Researcher: An arginine on a helix marks this site on the RBD domain of human Regulator of G-protein signaling 12. The binder is an antibody Fv.

The target sequence is KHCCIHLPDGTSCVVAVKAGFSIKDILSGLCERHGINGAAADLFLVGGDKPLVLHQDSSILESRDLRLEKR

The starting design is VH: EVQLVQSGAEVKKPGASVKVSCKASGYTFTDYWMHWVRQAPGQGLEWIGGILAKYGTTKYRRKFQGRVTMTADTSTSTVYMELSSLRSEDTAVYYCTRSGGGLRRFAFDYWGQGTLVTVSS VL: DVQVTQSPSSLSASVGDRVTITCRSSQSEDPFFIIPLLSWYLHKPGKAPQLLIYGDSYRASGVPDRFSGSGSGTDFTLTISSLQPEDFATYYCLQVYDGLSTFGQGTKVEIK

Co-folded model of the target and the binder:
């Protein structure tokens, strides 16, 4: 239903996830809201080294802990 | 065990500034947000803002923007809140409090004892 | 800024009563994504506030099971199933939204 995302400045927020919205939709929305260049940003699982695949459905993120990083 | 110990009570005149300290112990100081919350007499709790020492990131409630400055000293694990241009309505007990980790990161799990700041002519 | 409305502002109750306090957050113009999360605190004069409930419904360490939190979206409820003498206090909800925190106005629970 939701996930936690840690922004580069250390702010954490809770984000709604649901079927039919992609990981790209979440990344784009957060970047727009926080003045981050979305074309130069990625989402990672906390503890992971691989960027998440942006076309995957956001529902797979339920209850996950993520970090947003600028390239 | 987590402890937050605040500086002592202050009496100030209108127009002055006050700087309250909060010394943390029992956890990794830089990993957790520290917040300031006040309660004026007869009023509810009011969040002022917070700081994350790791990056020096601050967030302030809009009404305090321009009058409040929060800083952290990692060598002493101490957070400071300075409030300027004091008015009588700034008379309150000021608390420091920590956001928790993990599931508690969006709640204030430990609180300082409070610091009374009195602003009077 | 998101507003948080807590009700009632005060109530009178007897030991053993069931007490219900509600908190409603307004929703900003957020198209799909950022949602508020609420927690509940007990505050007695001369003492620091005490965390009761965090997240949706988790009790903090040492909090008796007569305290429960429930709710969804923007509406959240604190319930005290059987009020005890030590529960007479002021209760606050706290909403965290996009790194900003807002307390409700408080609910004073007084002995009848």
């Amino acid at each position: 239903k939701h996930c936690c995302i840690h922004l580069p400045d250390g702010t954490s927020c809770v984000v709604a996830v649901k079927a039919g919205f992609s990981i790209k939709d979440i990344l784009s929305g957060l970047c727009e809201r926080h003045g981050i260049n979305g074309a130069a940003a990625d989402l990672f699982l906390v503890g992971g080294d691989k960027p998440l695949v942006l076309h995957q459905d956001s529902s797979i993120l339920e209850s996950r802990d993520l970090r947003l990083e600028k390239r | 065990e987590v402890q937050l110990v605040q500086s002592g009570a202050e009496v100030k005149k209108p127009g002055a500034s006050v700087k309250v300290s909060c010394k943390a112990s029992g956890y990794t100081f830089t990993d957790y947000w520290m917040h300031w919350v006040r309660q004026a007499p007869g009023q509810g709790l009011e969040w002022i803002g917070g700081i994350l020492a790791k990056y020096g990131t601050t967030k302030y409630r809009r009404k305090f923007q321009g009058r409040v400055t929060m800083t952290a000293d990692t060598s002493t694990s101490t957070v400071y809140m300075e409030l300027s241009s004091l008015r009588s309505e700034d008379t309150a007990v000021y608390y420091c409090t920590r956001s928790g980790g993990g599931l508690r990161r969006f709640a204030f799990d430990y609180w300082g004892q409070g610091t009374l700041v009195t602003v009077s002519s | 800024d998101v507003q948080v409305t807590q009700s009632p502002s005060s109530l009178s109750a007897s030991v053993g009563d069931r007490v219900t306090i509600t908190c409603r957050s307004s929703q900003s113009e957020d198209p799909f994504f950022i949602i508020p999360l609420l927690s509940w605190y007990l505050h007695k004069p001369g003492k620091a506030p005490q965390l009761l409930i965090y997240g949706d419904s988790y009790r903090a360490s040492g909090v008796p099971d007569r305290f429960s939190g429930s709710g969804s979206g923007t509406d959240f409820t604190l319930t005290i199933s059987s009020l005890q003498p030590e529960d007479f206090a002021t209760y606050y909800c706290l909403q965290v939204y996009d790194g900003l925190s807002t307390f409700g106005q408080g609910t004073k629970v007084e002995i009848k």

Modeller: That arginine is target R33, which pairs with light D98. Binder residues are labelled heavy or light, and numbering is sequential along each chain. Every structure and outcome here is a computational prediction, not a measurement.

Researcher: What outcome is expected from the first step, combining heavy T57N, heavy F106I, light D30Y and light F33L?

Modeller: Probably unchanged binding, so the starting design remains the parent, the best so far. Heavy N57 keeps the hydrogen bond to the target D9 backbone. Heavy I106 retains target S12 but loses C4, C13 and V14, while heavy L103 gains contacts, possibly compensating. Light L33 trades target D25 and I26 for V15 and F21. Light position 30 makes no lasting contact either way.

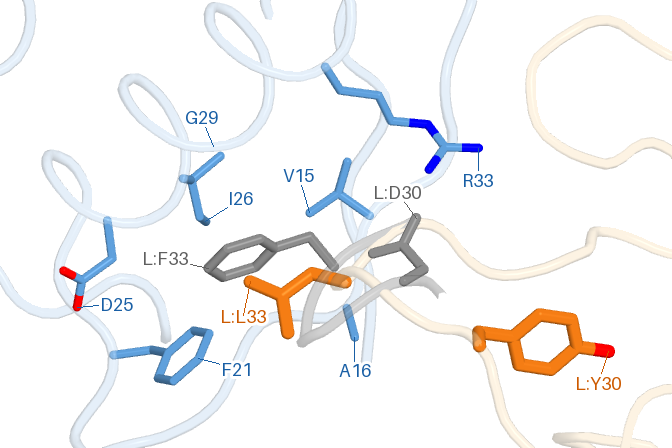
Light F33L and D30Y, old side chains gray and new ones orange, with target residues including V15, F21 and R33 in blue. Each close-up shows one of several predicted models, with close polar atoms joined by dashes; the description keeps to bonds found in a majority of the models.

Researcher: Claim: light L37M binds better than the parent. Agree or disagree?

Modeller: Agree, it is predicted to bind better and becomes the parent. Both side chains rest against target V14, but light I35 now also reaches target V15 and A16. Flexible, unbranched methionine may let the loop settle more closely along this strand.

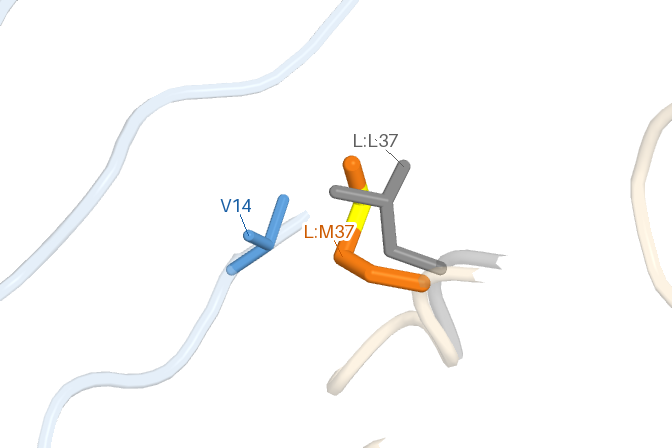
Light L37M with target V14.

Researcher: Do heavy R105N, light F32G, light M37V and light D98E together make a better or worse binder?

Modeller: A worse one, by prediction, so the parent stays. Heavy N105 loses arginine's salt bridge to target D65 and its packing against C4 and H6. Light G32 gives up target G29 and L30. Light V37 still meets target V14, and light E98 keeps the polar bonds to target R33 and H34. The lost contacts are plausible causes, but no swap is isolated.

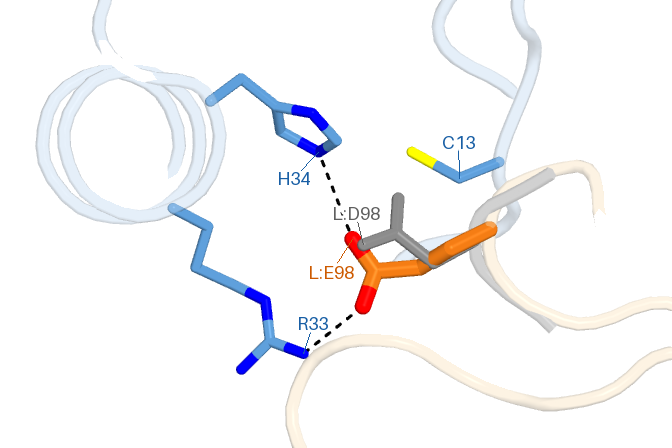
Light D98E with target C13, R33 and H34.

Researcher: Imagine the parent with only light G99S. How would its affinity compare?

Modeller: Predicted affinity is comparable, and the swap is left out. Glycine only grazes target T11 and S12, whereas serine lies against T11 and hydrogen bonds to the S12 backbone. The new bond may merely replace one made with water.

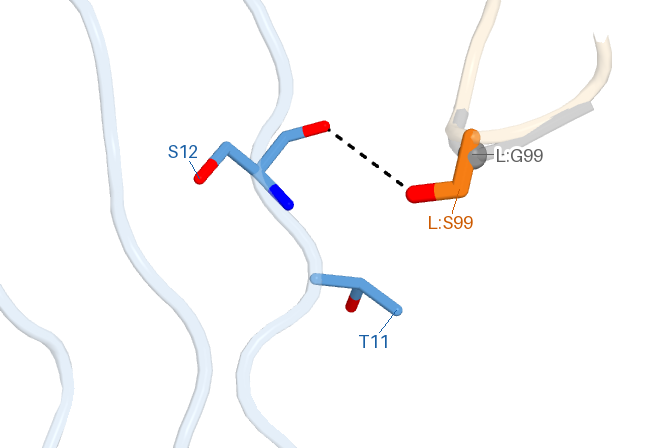
Light G99S with target T11 and S12.

Researcher: How does heavy Y55R alter the interaction?

Modeller: The modelled strength is essentially unaltered, so tyrosine stays. Its ring covers target D9 and G10. Arginine keeps the D9 contact and hydrogen bonds to the target P8 backbone, but forms no salt bridge. The exchange appears even.

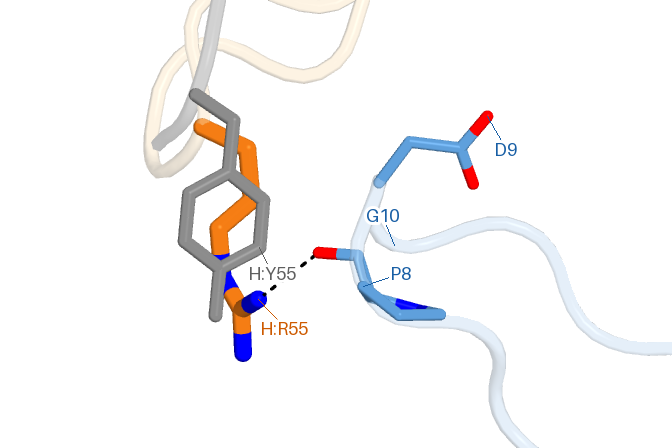
Heavy Y55R with target P8, D9 and G10.

Researcher: Does light D98Y make the binder stick better?

Modeller: No, predicted binding stays roughly where it was, and aspartate remains. Tyrosine gives up the salt bridge to target R33, yet still touches that residue, keeps the hydrogen bond to target H34 and reaches L7 and C13. Broader packing may offset the lost charge pair.

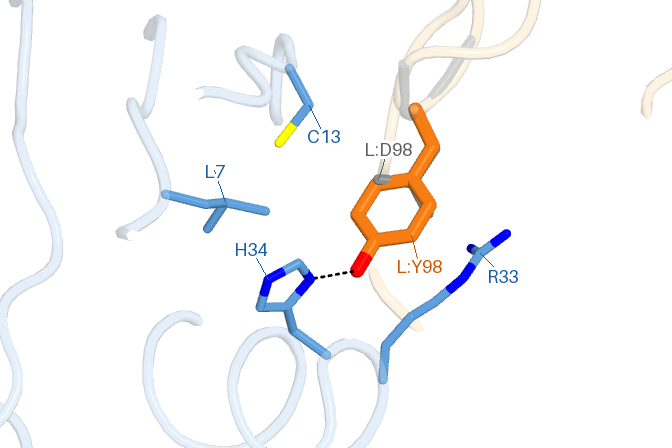
Light D98Y with target L7, C13, R33 and H34.

Researcher: What is the expected outcome of light L100I?

Modeller: Probably unchanged binding, so the parent stands. Neither isomer holds a contact with the target, which may be why moving the side chain's branch point matters little.

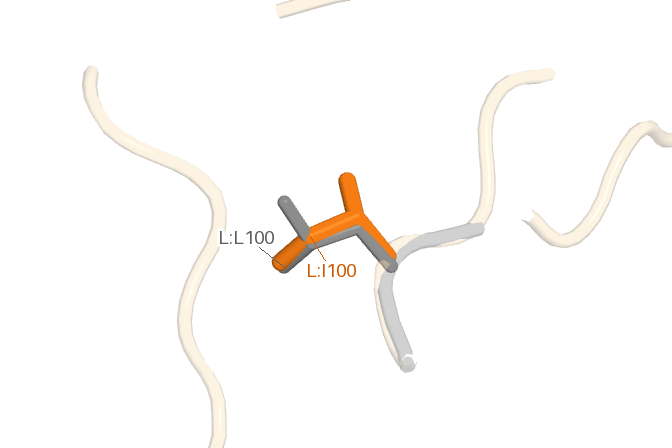
Light L100I, with no target residue near enough to draw.

Researcher: Suppose I claim light F33Y improves on the parent. Do you agree?

Modeller: I disagree; it is predicted to be about equal and is not kept. Phenylalanine touches target V15, F21 and I26, and tyrosine retains only F21. The backbone hydrogen bond to target A16 survives and may matter more than the ring's packing.

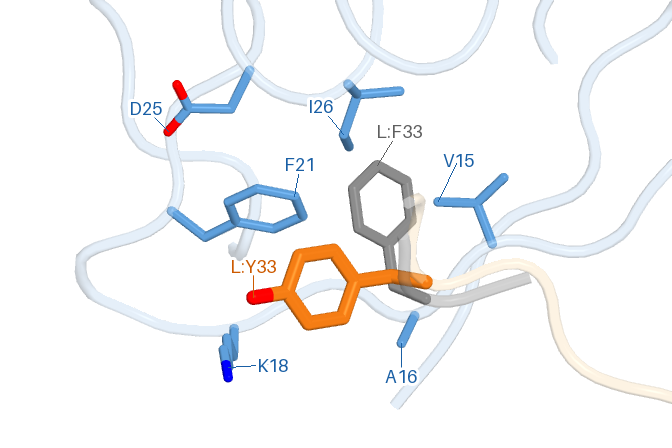
Light F33Y with target V15, A16, F21 and I26.

Researcher: Does light F33V give a better or worse binder?

Modeller: Neither; computed binding is comparable, and the parent stays. The smaller valine loses target I26 but keeps V15, F21 and the backbone bond to A16. This position does not seem to need an aromatic ring.

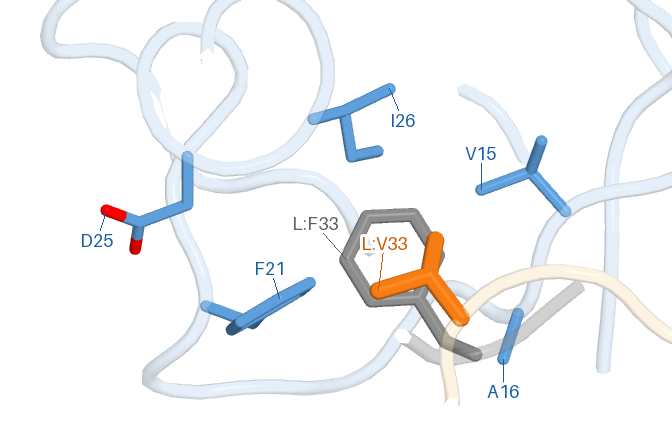
Light F33V with target V15, A16, F21 and I26.

Researcher: Picture a version differing only by heavy Y55K. How would its affinity compare?

Modeller: Roughly unchanged in the prediction, so it is set aside. Lysine touches target D9 without a salt bridge and loses tyrosine's contact with G10. As with arginine, placing a positive charge beside an acid brings no clear gain.

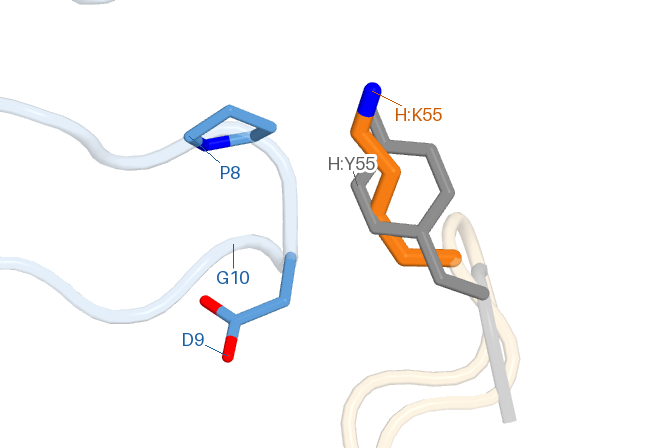
Heavy Y55K with target P8, D9 and G10.

Researcher: What does heavy T57F do to the interaction?

Modeller: The predicted interaction is greatly diminished, and threonine stays. Phenylalanine touches target D9 and G10, but its side chain cannot hydrogen bond to the D9 backbone. Heavy L52 and Y55 also lose their hold on that loop. Since asparagine keeps the bond in the first step, I infer that a small polar group fits here, while a bulky ring displaces its neighbours.

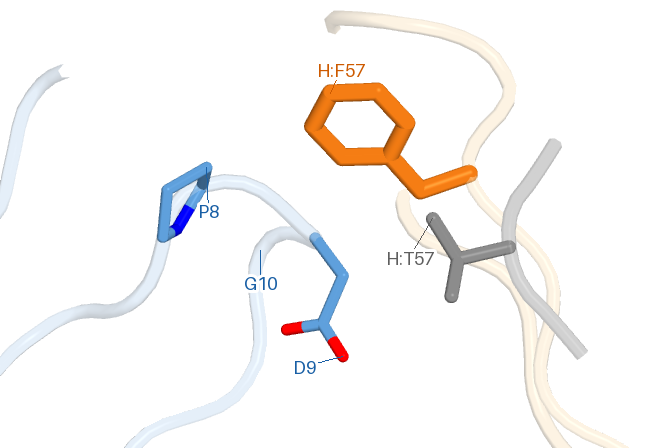
Heavy T57F with target P8, D9 and G10.

Researcher: Does the binder stick better with heavy G101S, light F33G, light Y58N and light G99S together?

Modeller: Yes, predicted binding improves, and all four enter the parent. Light G33 sheds its side-chain packing but keeps the backbone bond to target A16. Light S99 and heavy W33 now lie against target T11, and light F32 reaches target E32. Heavy position 101 and light position 58 have no stable target contact before or after. Light G99S alone is neutral, and the contacts do not reveal what produces the gain.

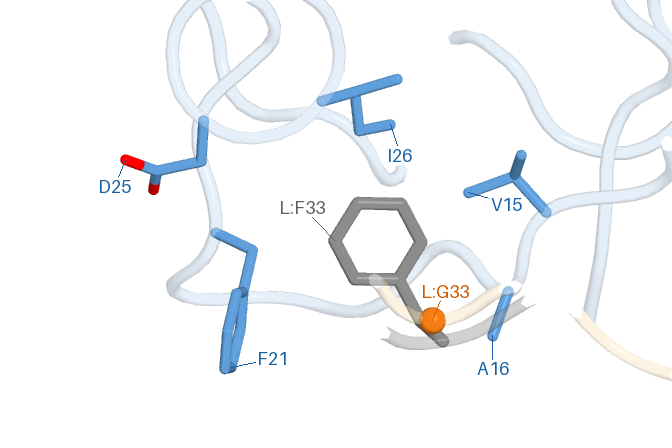
Light F33G with target V15, A16, F21 and I26.

Researcher: What should I expect from light D30Y on this parent?

Modeller: Probably unchanged binding, so aspartate stays. In this parent, light D30 forms a salt bridge with target R33. Tyrosine loses it, and the light Y97 hydrogen bond to that arginine goes too. New contacts, from light I34 to target C13 and light S99 to target S12, may compensate.

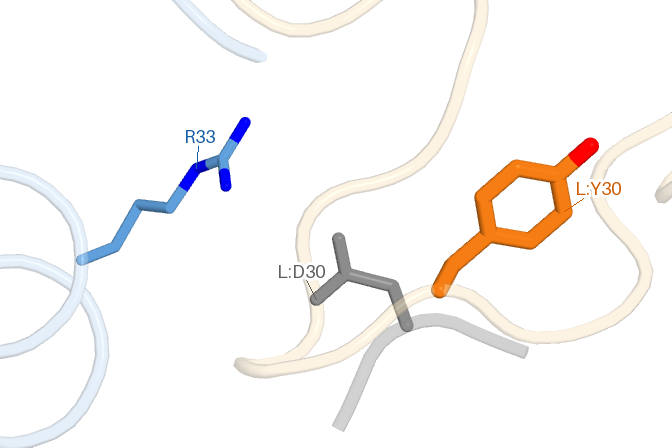
Light D30Y with target R33.

Researcher: Claim: light I35L beats the parent. Agree or disagree?

Modeller: Agree, though the predicted gain is slight, and the swap is kept. Leucine preserves the packing against target H2 and V14 and the backbone bond to V14, then adds V15 and A16. Branching farther from the backbone may help it follow this hydrophobic stretch.

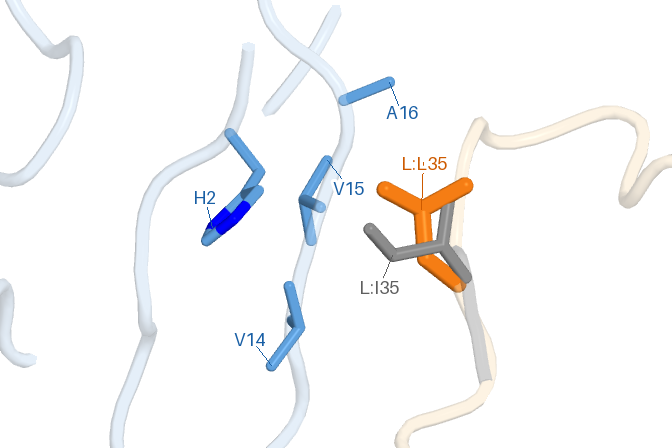
Light I35L with target H2, V14, V15 and A16.

Researcher: Is the binder better or worse with heavy K59Q?

Modeller: Worse, as modelled, so lysine stays. It only brushes target D9 and T11 in this parent, while glutamine rests against T11, so the local contacts explain little. Losing a longer-range attraction to target D9 could contribute. Heavy F106 also loses target C13, and light Y97 its hydrogen bond to target R33.

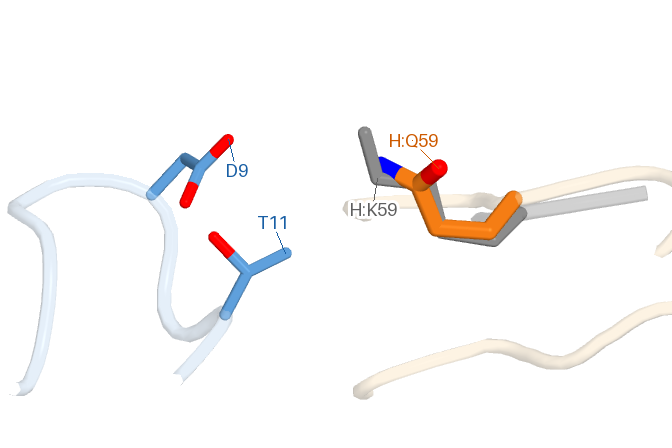
Heavy K59Q with target D9 and T11.

Researcher: Which design is best overall?

Modeller: The one carrying heavy G101S and light F33G, I35L, L37M, Y58N and G99S. It is predicted to bind far better than the start, with a confidently modelled interface.

Its sequence is VH: EVQLVQSGAEVKKPGASVKVSCKASGYTFTDYWMHWVRQAPGQGLEWIGGILAKYGTTKYRRKFQGRVTMTADTSTSTVYMELSSLRSEDTAVYYCTRSGSGLRRFAFDYWGQGTLVTVSS VL: DVQVTQSPSSLSASVGDRVTITCRSSQSEDPFGILPMLSWYLHKPGKAPQLLIYGDSNRASGVPDRFSGSGSGTDFTLTISSLQPEDFATYYCLQVYDSLSTFGQGTKVEIK

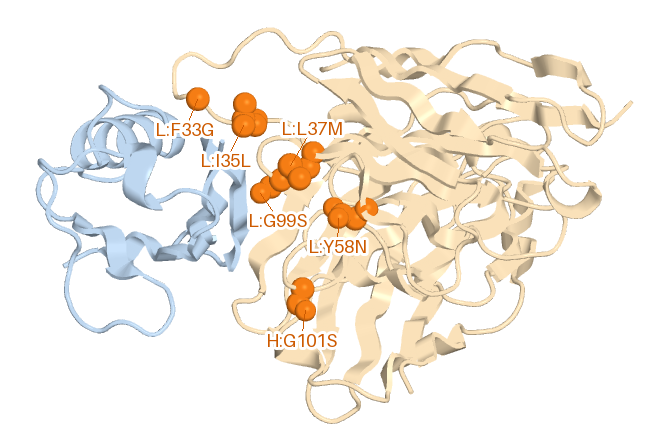
The final complex, target pale blue and binder pale orange, with side chains that differ from the start as orange spheres.

Researcher: What does this target want from a binder?

Modeller: Along the target's V14 to A16 strand, the predictions favor backbone pairing through light positions 33 and 35, with hydrophobic leucine at light 35 and methionine at light 37. Light 33 needs no large side chain.

At the target's D9 and G10, they favor a small hydrogen-bonding residue at heavy 57, flanked by heavy W33, L52 and Y55, with lysine kept at heavy 59. Heavy F106 covers target C4 and S12 to V14, and heavy R105 pairs with target D65. Light F32 and I34 lie against the target helix, while light D30, Y97 and D98 give target R33 polar partners, though either acid alone is replaceable by tyrosine.

The predictions argue against a bulky ring at heavy 57, against glutamine at heavy 59 and, less certainly, against shrinking heavy R105 and light F32 together.